# Tuning a nanobody against a colicin transporter

The starting design is a 118-residue nanobody whose three CDR loops and adjoining framework sit against strands, loops and a short stretch of helix on a colicin transporter from Morganellaceae. All structures and outcomes here are computational predictions, not laboratory measurements.

Target sequence: MSTNGFTYNDIFDNSNVFFEKNGSSVMVLTSNAAIEVCQEATARNLWILGVDGGYWQNPGFKIDGNTSWSRKTKLFNENKLSENNQLAIENIVSDTADGYTAFLVTISD

Starting nanobody: QVQLQESGGGLVQAGGSLRLSCAASGTKFPIRRMGWYRQAPGKEREFVATIILGVLTFYADSVKGRFTISRDNAKNTVYLQMNSLKPEDTAVYYCAVDLFDDDGGRYWGQGTQVTVSS

Here is the predicted structure of the unmutated complex.
């Protein structure tokens, strides 16, 4: 088990503990919470490195292998953090419209 | 150009084990995610397992507890250890790789056949 309860036990509907509990890559988030994490990451000068979507099965996260968003290397090389993180948000919104219900968000250190 | 070389497939009796390997070469950007998919005759390709950032693993429910994905970061190689194999696991297994690449997209291997006889 890659997480001590995050993947199987809980889905989070807000960003409140994501940064305090080291939620990067392991905390399963609703669409709203994932967007909040991306917004707060920008406020903290942290890059969104990846977003992986899927479905919350209550319990458990079923990752969809076809959903995958990664930090944009051009934007990274140009130091355009806000633009990169906004694209992550747009990916989450688009996947949500396609019916995905849960997301993992990976941030920089 | 990215090249994925799969190996390790074959014919095995039910209850047996196989270990698949997929080596990625020609990568200009770091690997974010590697995974395995499979496609049985007449069926759509389905997710099997993935490893994210070389450490975080996820599995399809049908293989959980029997299959283990792992990665050797020095070799850019992902493995799928398949234990307690069942005839239902018979399929072509494909490796997939996602890079930190602006052009997006996923890179696929050509597949390796796994056949599990009863």
């Amino acid at each position: 088990m890659s997480t001590n309860g995050f993947t199987y036990n809980d889905i989070f509907d807000n960003s409140n503990v994501f940064f305090e509990k080291n939620g990067s890559s392991v905390m399963v988030l609703t669409s709203n919470a994932a967007i909040e994490v991306c917004q707060e990451a920008t406020a903290r000068n942290l890059w969104i490195l990846g977003v992986d979507g899927g479905y919350w099965q209550n319990p458990g996260f079923k990752i969809d292998g076809n959903t995958s968003w990664s930090r944009k290397t051009k934007l990274f090389n140009e130091n355009k953090l806000s633009e990169n993180n906004q694209l992550a948000i747009e990916n989450i919104v688009s996947d949500t419209a396609d019916g995905y219900t849960a997301f993992l968000v990976t941030i920089s250190d | 150009q990215v090249q994925l070389q799969e190996s390790g497939g074959g014919l095995v009796q039910a209850g047996g084990s196989l270990r698949l390997s997929c080596a990625a070469s020609g990568t200009k950007f770091p690997i974010r995610r590697m995974g395995w998919y499979r496609q049985a005759p007449g069926k759509e390709r389905e997710f099997v397992a993935t490893i994210i950032l070389g450490v975080l693993t996820f599995y399809a429910d049908s293989v959980k507890g029997r299959f283990t994905i792992s990665r050797d970061n020095a070799k850019n190689t992902v493995y799928l250890q398949m234990n307690s194999l069942k005839p239902e696991d018979t399929a072509v297994y494909y490796c997939a790789v996602d890079l930190f690449d602006d052009d997006g997209g996923r890179y696929w291997g050509q597949g390796t056949q796994v056949t599990v006889s009863s």

Numbering runs sequentially along each chain, not by an antibody scheme. The nanobody's Arg32 and Arg33 form salt bridges with target Asp52, and its Ile52 rests against that same residue. Its Phe58 lies on a hydrophobic patch, while CDR3 reaches target Thr73 and Lys74. Each round modifies the template, meaning the best design so far.

## Round 1

What does I52V do in CDR2?

It is expected to reduce affinity sharply. Valine is one carbon smaller than the isoleucine lying against target Asp52, and no reliable binding pose emerges. A close fit may matter here.

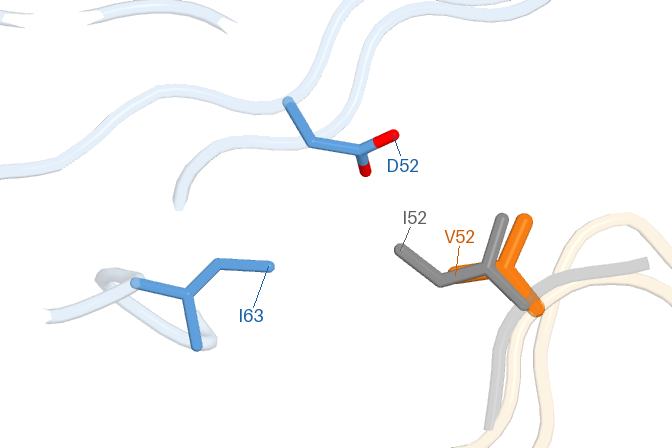
I52V overlaid on the template's pose near target Asp52 and Ile63, with the old side chain gray, the new one orange and target residues blue. Dashes in these pictures mark polar contacts in a single prediction; the discussion ignores those that don't recur across predictions.

## Round 2

How does the CDR2 substitution L56N fare?

Predicted affinity is enhanced, and this becomes the template. Leucine only leans on target Ser25, whereas asparagine's amide hydrogen-bonds to both its backbone and side chain. Fuller engagement of this loop residue probably helps.

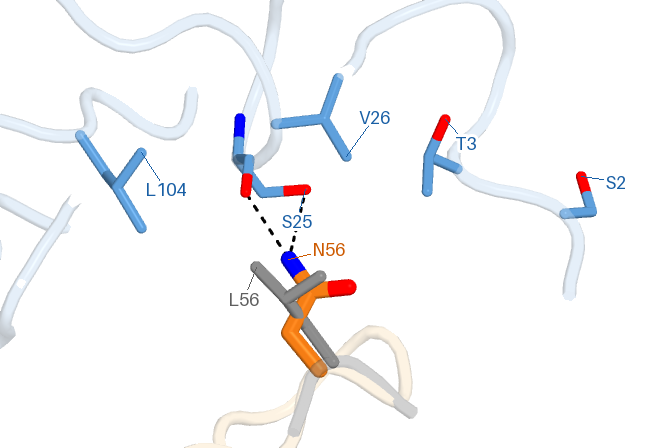
L56N beside target Thr3, Ser25 and Val26.

## Round 3

What follows from pairing I52R with F100E?

A large reduction in affinity is expected, and the nanobody cannot be placed confidently. Arginine may crowd the space beside target Asp52, while glutamate is a poor substitute for the CDR3 ring lying on target Leu49 and Arg71.

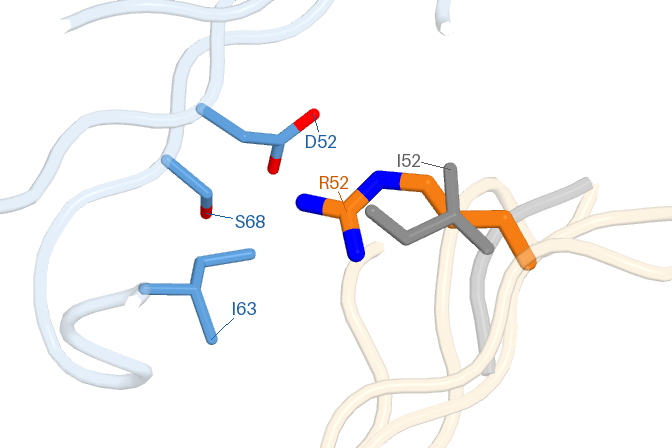
I52R overlaid on the template's pose near target Asp52, Ile63 and Ser68.

## Round 4

How do R32N, L99R and D101K act together?

They are expected to reduce affinity greatly, leaving no dependable pose. Asparagine cannot keep Arg32's salt bridge to target Asp52. The other substitutions turn light CDR3 contacts into positive charges near target Arg71 and Lys72, possibly adding repulsion.

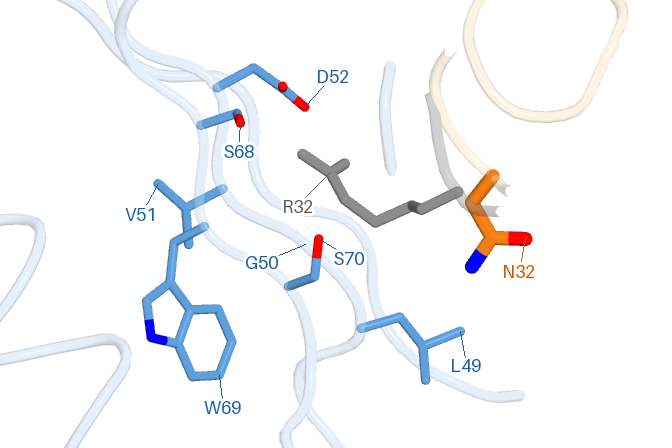
R32N overlaid on the template's pose near target Gly50, Asp52 and Ser70.

## Round 5

What about R32H with D102G?

This pair is expected to reduce affinity. Histidine only grazes the target, losing the salt bridge to its Asp52, and glycine gives up a hydrogen bond and packing with target Lys74. The nanobody's Arg33 takes over hydrogen bonds to target Trp69 and Ser70, apparently without making up the loss.

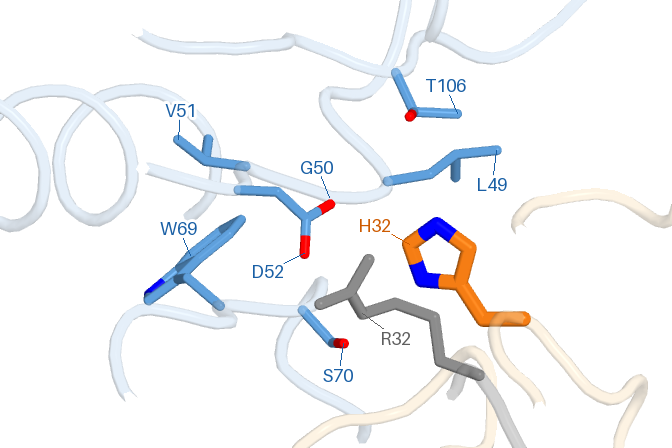
R32H among target Gly50, Asp52, Trp69 and Ser70.

## Round 6

Where do T50V, F100H and R106F lead?

Modelled affinity falls steeply, and the pose becomes uncertain. In this template, Thr50 and Arg106 merely brush the target. Replacing the phenyl ring on target Leu49 and Arg71 with a more polar histidine is a plausible cause, though it is not tested alone.

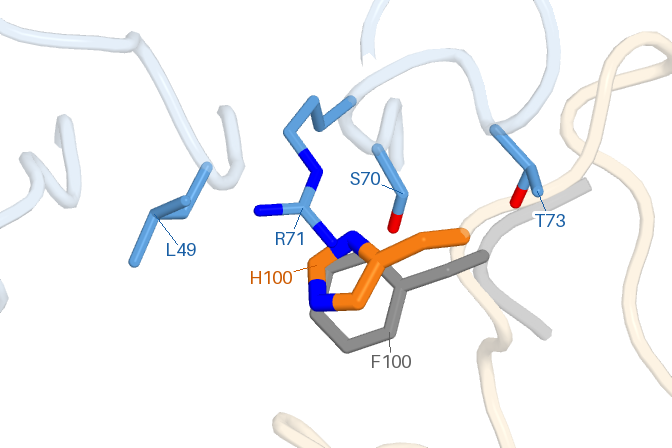
F100H beside target Leu49, Arg71 and Thr73.

## Round 7

What happens when R33E reverses a CDR1 charge?

Affinity is expected to drop severely, with no convincing complex. Arg33 pairs with target Asp52 and hydrogen-bonds to the target backbone at Gly65 and Thr67. Glutamate cannot donate those bonds and probably repels the aspartate.

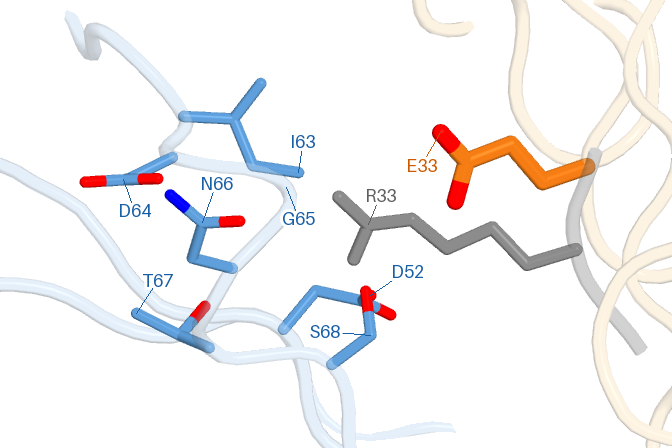
R33E near target Asp52, Gly65 and Thr67.

## Round 8

How does I52V behave now that the template carries Asn56?

Again it is expected to reduce affinity sharply, without a trustworthy pose. The bonds to target Ser25 apparently cannot compensate for trimming the side chain against target Asp52.

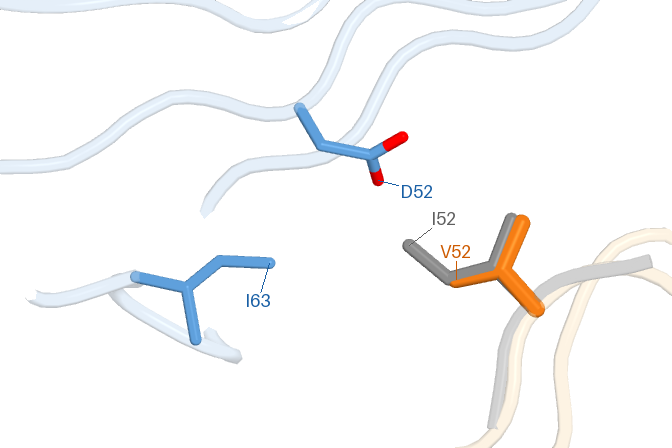
I52V overlaid on the template's pose beside target Asp52 and Ile63.

## Round 9

What do F29I and R32E do in CDR1?

Together they greatly reduce predicted affinity, and no clear placement remains. Isoleucine replaces a ring resting on target Thr73. The likelier problem is glutamate, which puts a negative charge where arginine pairs with target Asp52.

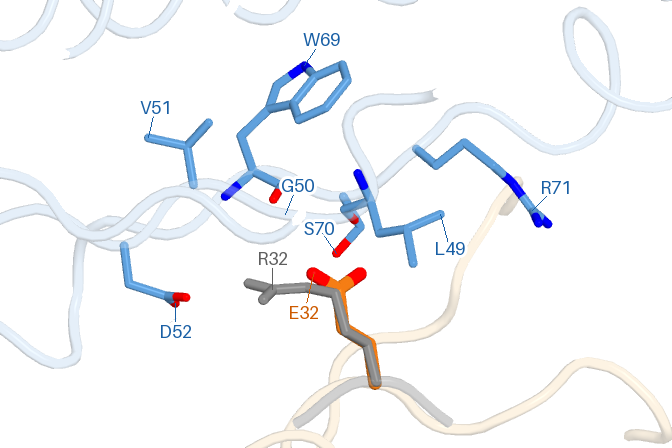
R32E overlaid on the template's pose near target Asp52, Trp69 and Ser70.

## Round 10

What comes of combining N56Y and D102N?

The expected result is much lower affinity, with the binding mode unresolved. Tyrosine may be too bulky to reproduce the hydrogen bonds to target Ser25, and D102N removes a negative charge beside target Lys74. Either could contribute.

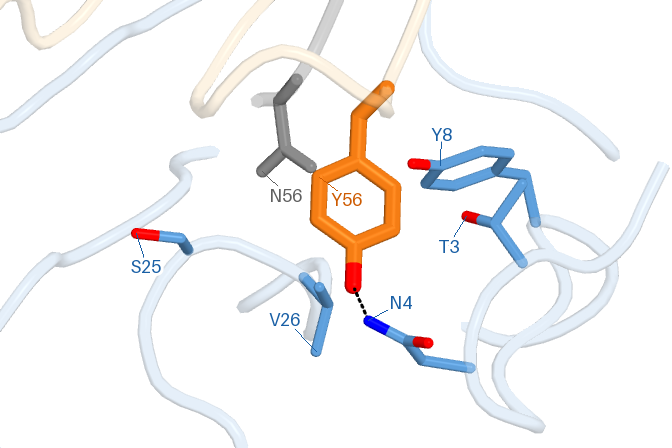
N56Y near target Tyr8, Ser25 and Val26.

## Round 11

How does the template respond to F29R, F58L and R106N?

Its computed affinity is heavily reduced, and no reliable pose survives. Two rings disappear, one from target Thr73 and one from the target's Phe61, Ile63 and Leu104 patch, which leucine may cover less fully. Nanobody Arg106 has little contact to lose here.

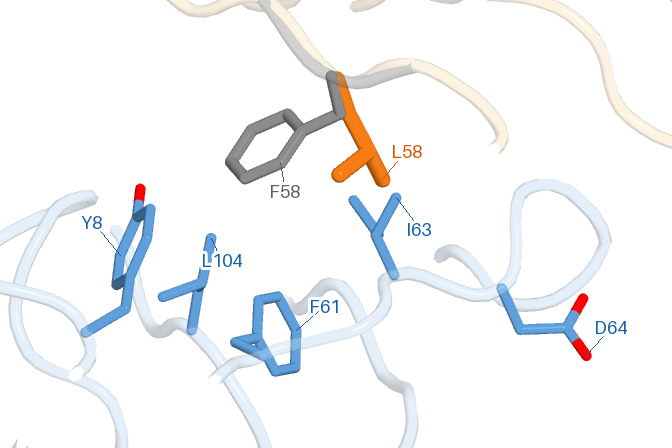
F58L overlaid on the template's pose against target Phe61, Ile63 and Leu104.

## Round 12

What is the effect of L53F, L99P and D102E?

They are expected to enhance affinity, and all three join the template. Phe53 reaches target Leu49 and Thr106, where leucine makes no lasting contact. Pro99 still only skims target Ser70 but may stiffen CDR3. Glu102 stays against target Lys74, though the hydrogen bond to its backbone goes. The nanobody's Asp101 also gains a backbone hydrogen bond to target Thr73. Added packing and a better-seated loop could both help.

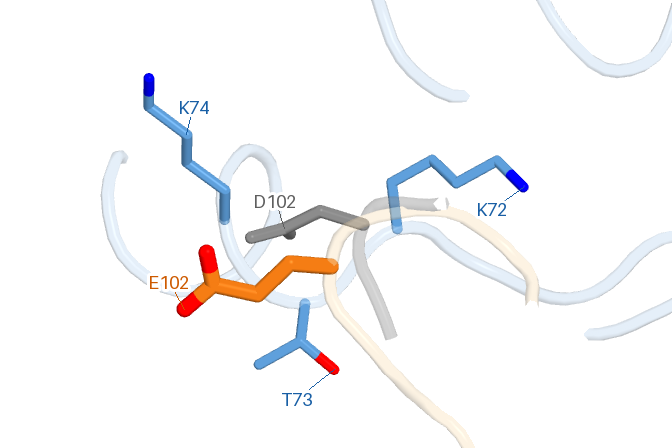
D102E beside target Lys72, Thr73 and Lys74.

## Round 13

What do two leucines, V55L and F100L, bring?

They are expected to reduce affinity by a wide margin. Nanobody position 55 hardly meets the target either way. Leu100 makes a backbone hydrogen bond to target Thr73 but loses the ring's packing on target Leu49, Ser70 and Arg71. Nanobody Phe53 also loses contact with Leu49, suggesting that the two rings work together.

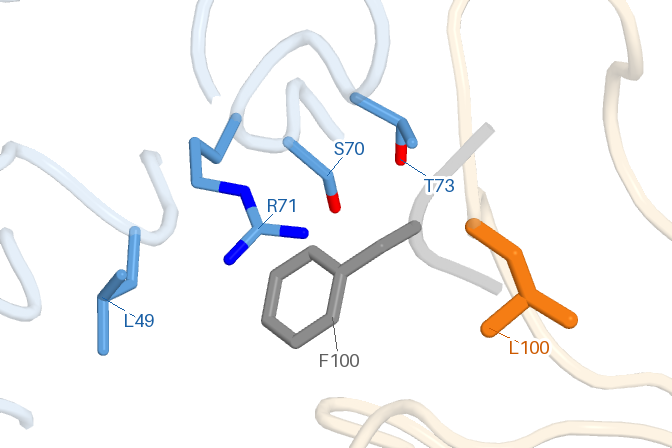
F100L near target Leu49, Ser70, Arg71 and Thr73.

## Round 14

What does R106Y do on its own?

A steep loss of affinity is predicted, along with an uncertain pose. Here the CDR3 arginine hydrogen-bonds to the backbone of target Gly65, which a rigid tyrosine may not reach. That bond alone hardly explains so large an effect.

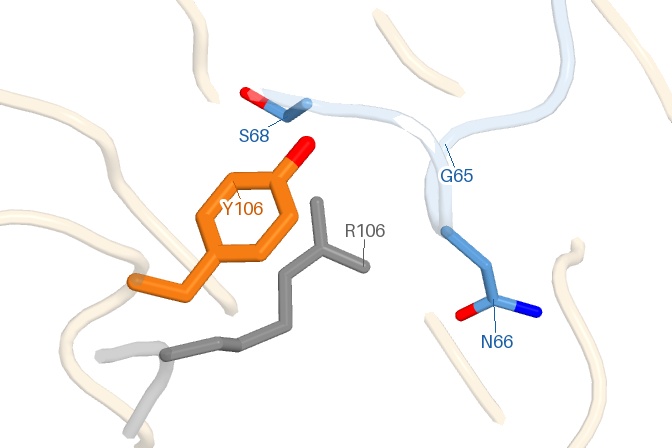
R106Y beside target Gly65, Asn66 and Ser68.

## Round 15

How does R32H fare alongside the reversions F53L and E102D?

The combination is expected to reduce affinity greatly and yields no credible pose. It removes both Arg32's salt bridge to target Asp52 and the ring on target Leu49 and Thr106. These losses probably matter more than shortening the acid beside target Lys74.

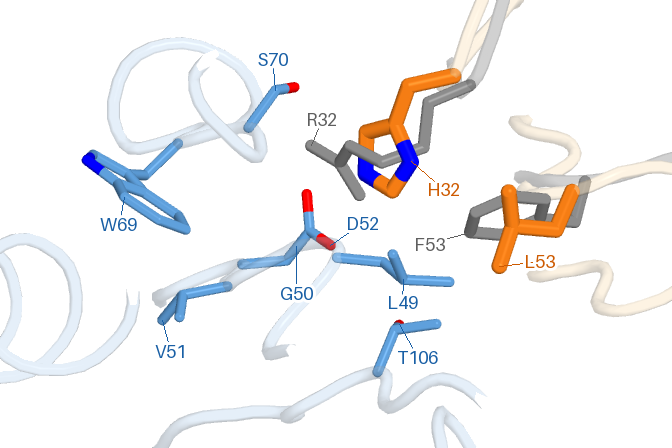
R32H and F53L near target Leu49, Asp52, Ser70 and Thr106.

## Round 16

What results from F29I with N56M?

Enhanced affinity is expected, so the template takes both. Ile29 touches target Thr73 more lightly than phenylalanine, and Met56 trades hydrogen bonds with target Ser25 for packing. Flexible methionine may fit that surface well, but the contacts do not clearly explain the gain. The result does point toward R32E as the main problem in round 9.

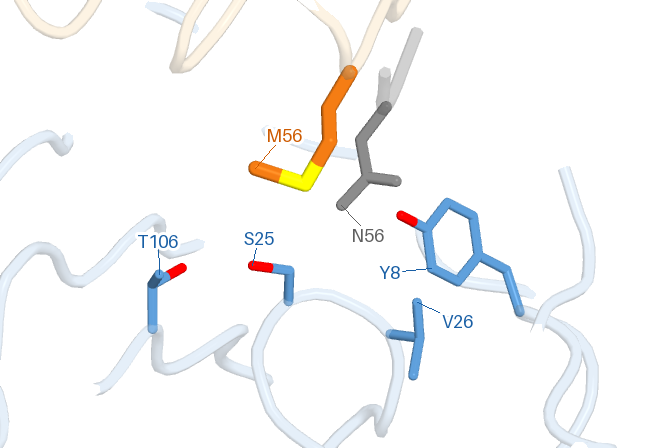
N56M near target Tyr8, Ser25 and Val26.

## Round 17

What does F58E do in CDR2?

It is expected to reduce affinity drastically, leaving no dependable placement. Phe58 lies against target Tyr8, Phe61, Ile63 and Leu104, and burying a carboxylate on this largely nonpolar patch is probably costly.

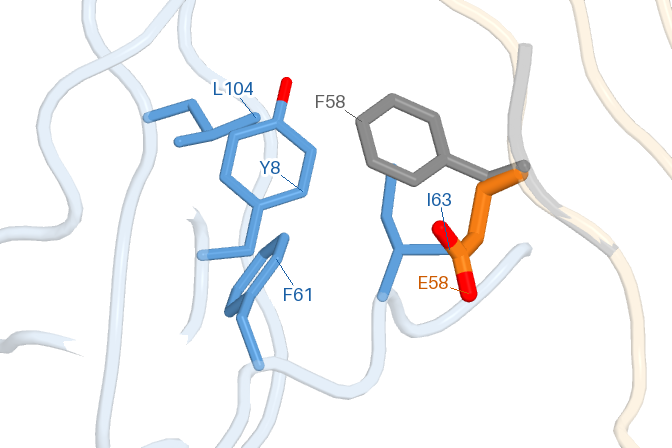
F58E overlaid on the template's pose against target Tyr8, Phe61, Ile63 and Leu104.

## The resulting design

The best design is the template from round 16, carrying F29I, L53F, L56M, L99P and D102E. Together these are expected to enhance affinity greatly over the start, and the modelled interface is a confident one.

Final nanobody: QVQLQESGGGLVQAGGSLRLSCAASGTKIPIRRMGWYRQAPGKEREFVATIIFGVMTFYADSVKGRFTISRDNAKNTVYLQMNSLKPEDTAVYYCAVDPFDEDGGRYWGQGTQVTVSS

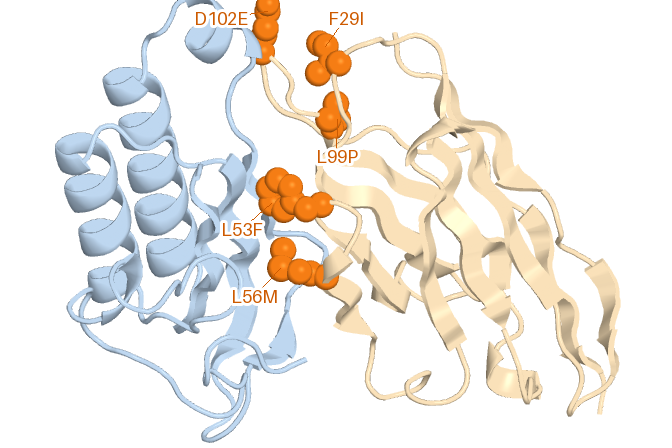
The final complex, with the target pale blue, the nanobody pale orange and side chains that differ from the start as orange spheres.

## What does this target want from a binder?

The predictions favor arginines at nanobody positions 32 and 33, pairing with target Asp52 and hydrogen-bonding to the nearby backbone. They also favor the nanobody's Ile52 over valine against that aspartate, and its Arg106 over tyrosine near target Gly65.

Around this polar center, they favor aromatic rings: Phe58 on the target's Phe61 and Ile63 patch, and Phe53 and Phe100 around target Leu49. Framework Tyr37 and Phe47 contact target Gly65 but are never varied.

The edges allow more choice. Favored designs carry asparagine or methionine at nanobody position 56, phenylalanine or isoleucine at 29, and an acid at 102, although most of that evidence comes from combined substitutions. The predictions argue against acids facing target Asp52 or the hydrophobic patch, shorter replacements for Arg32, and smaller or more polar side chains in place of Phe58 and Phe100.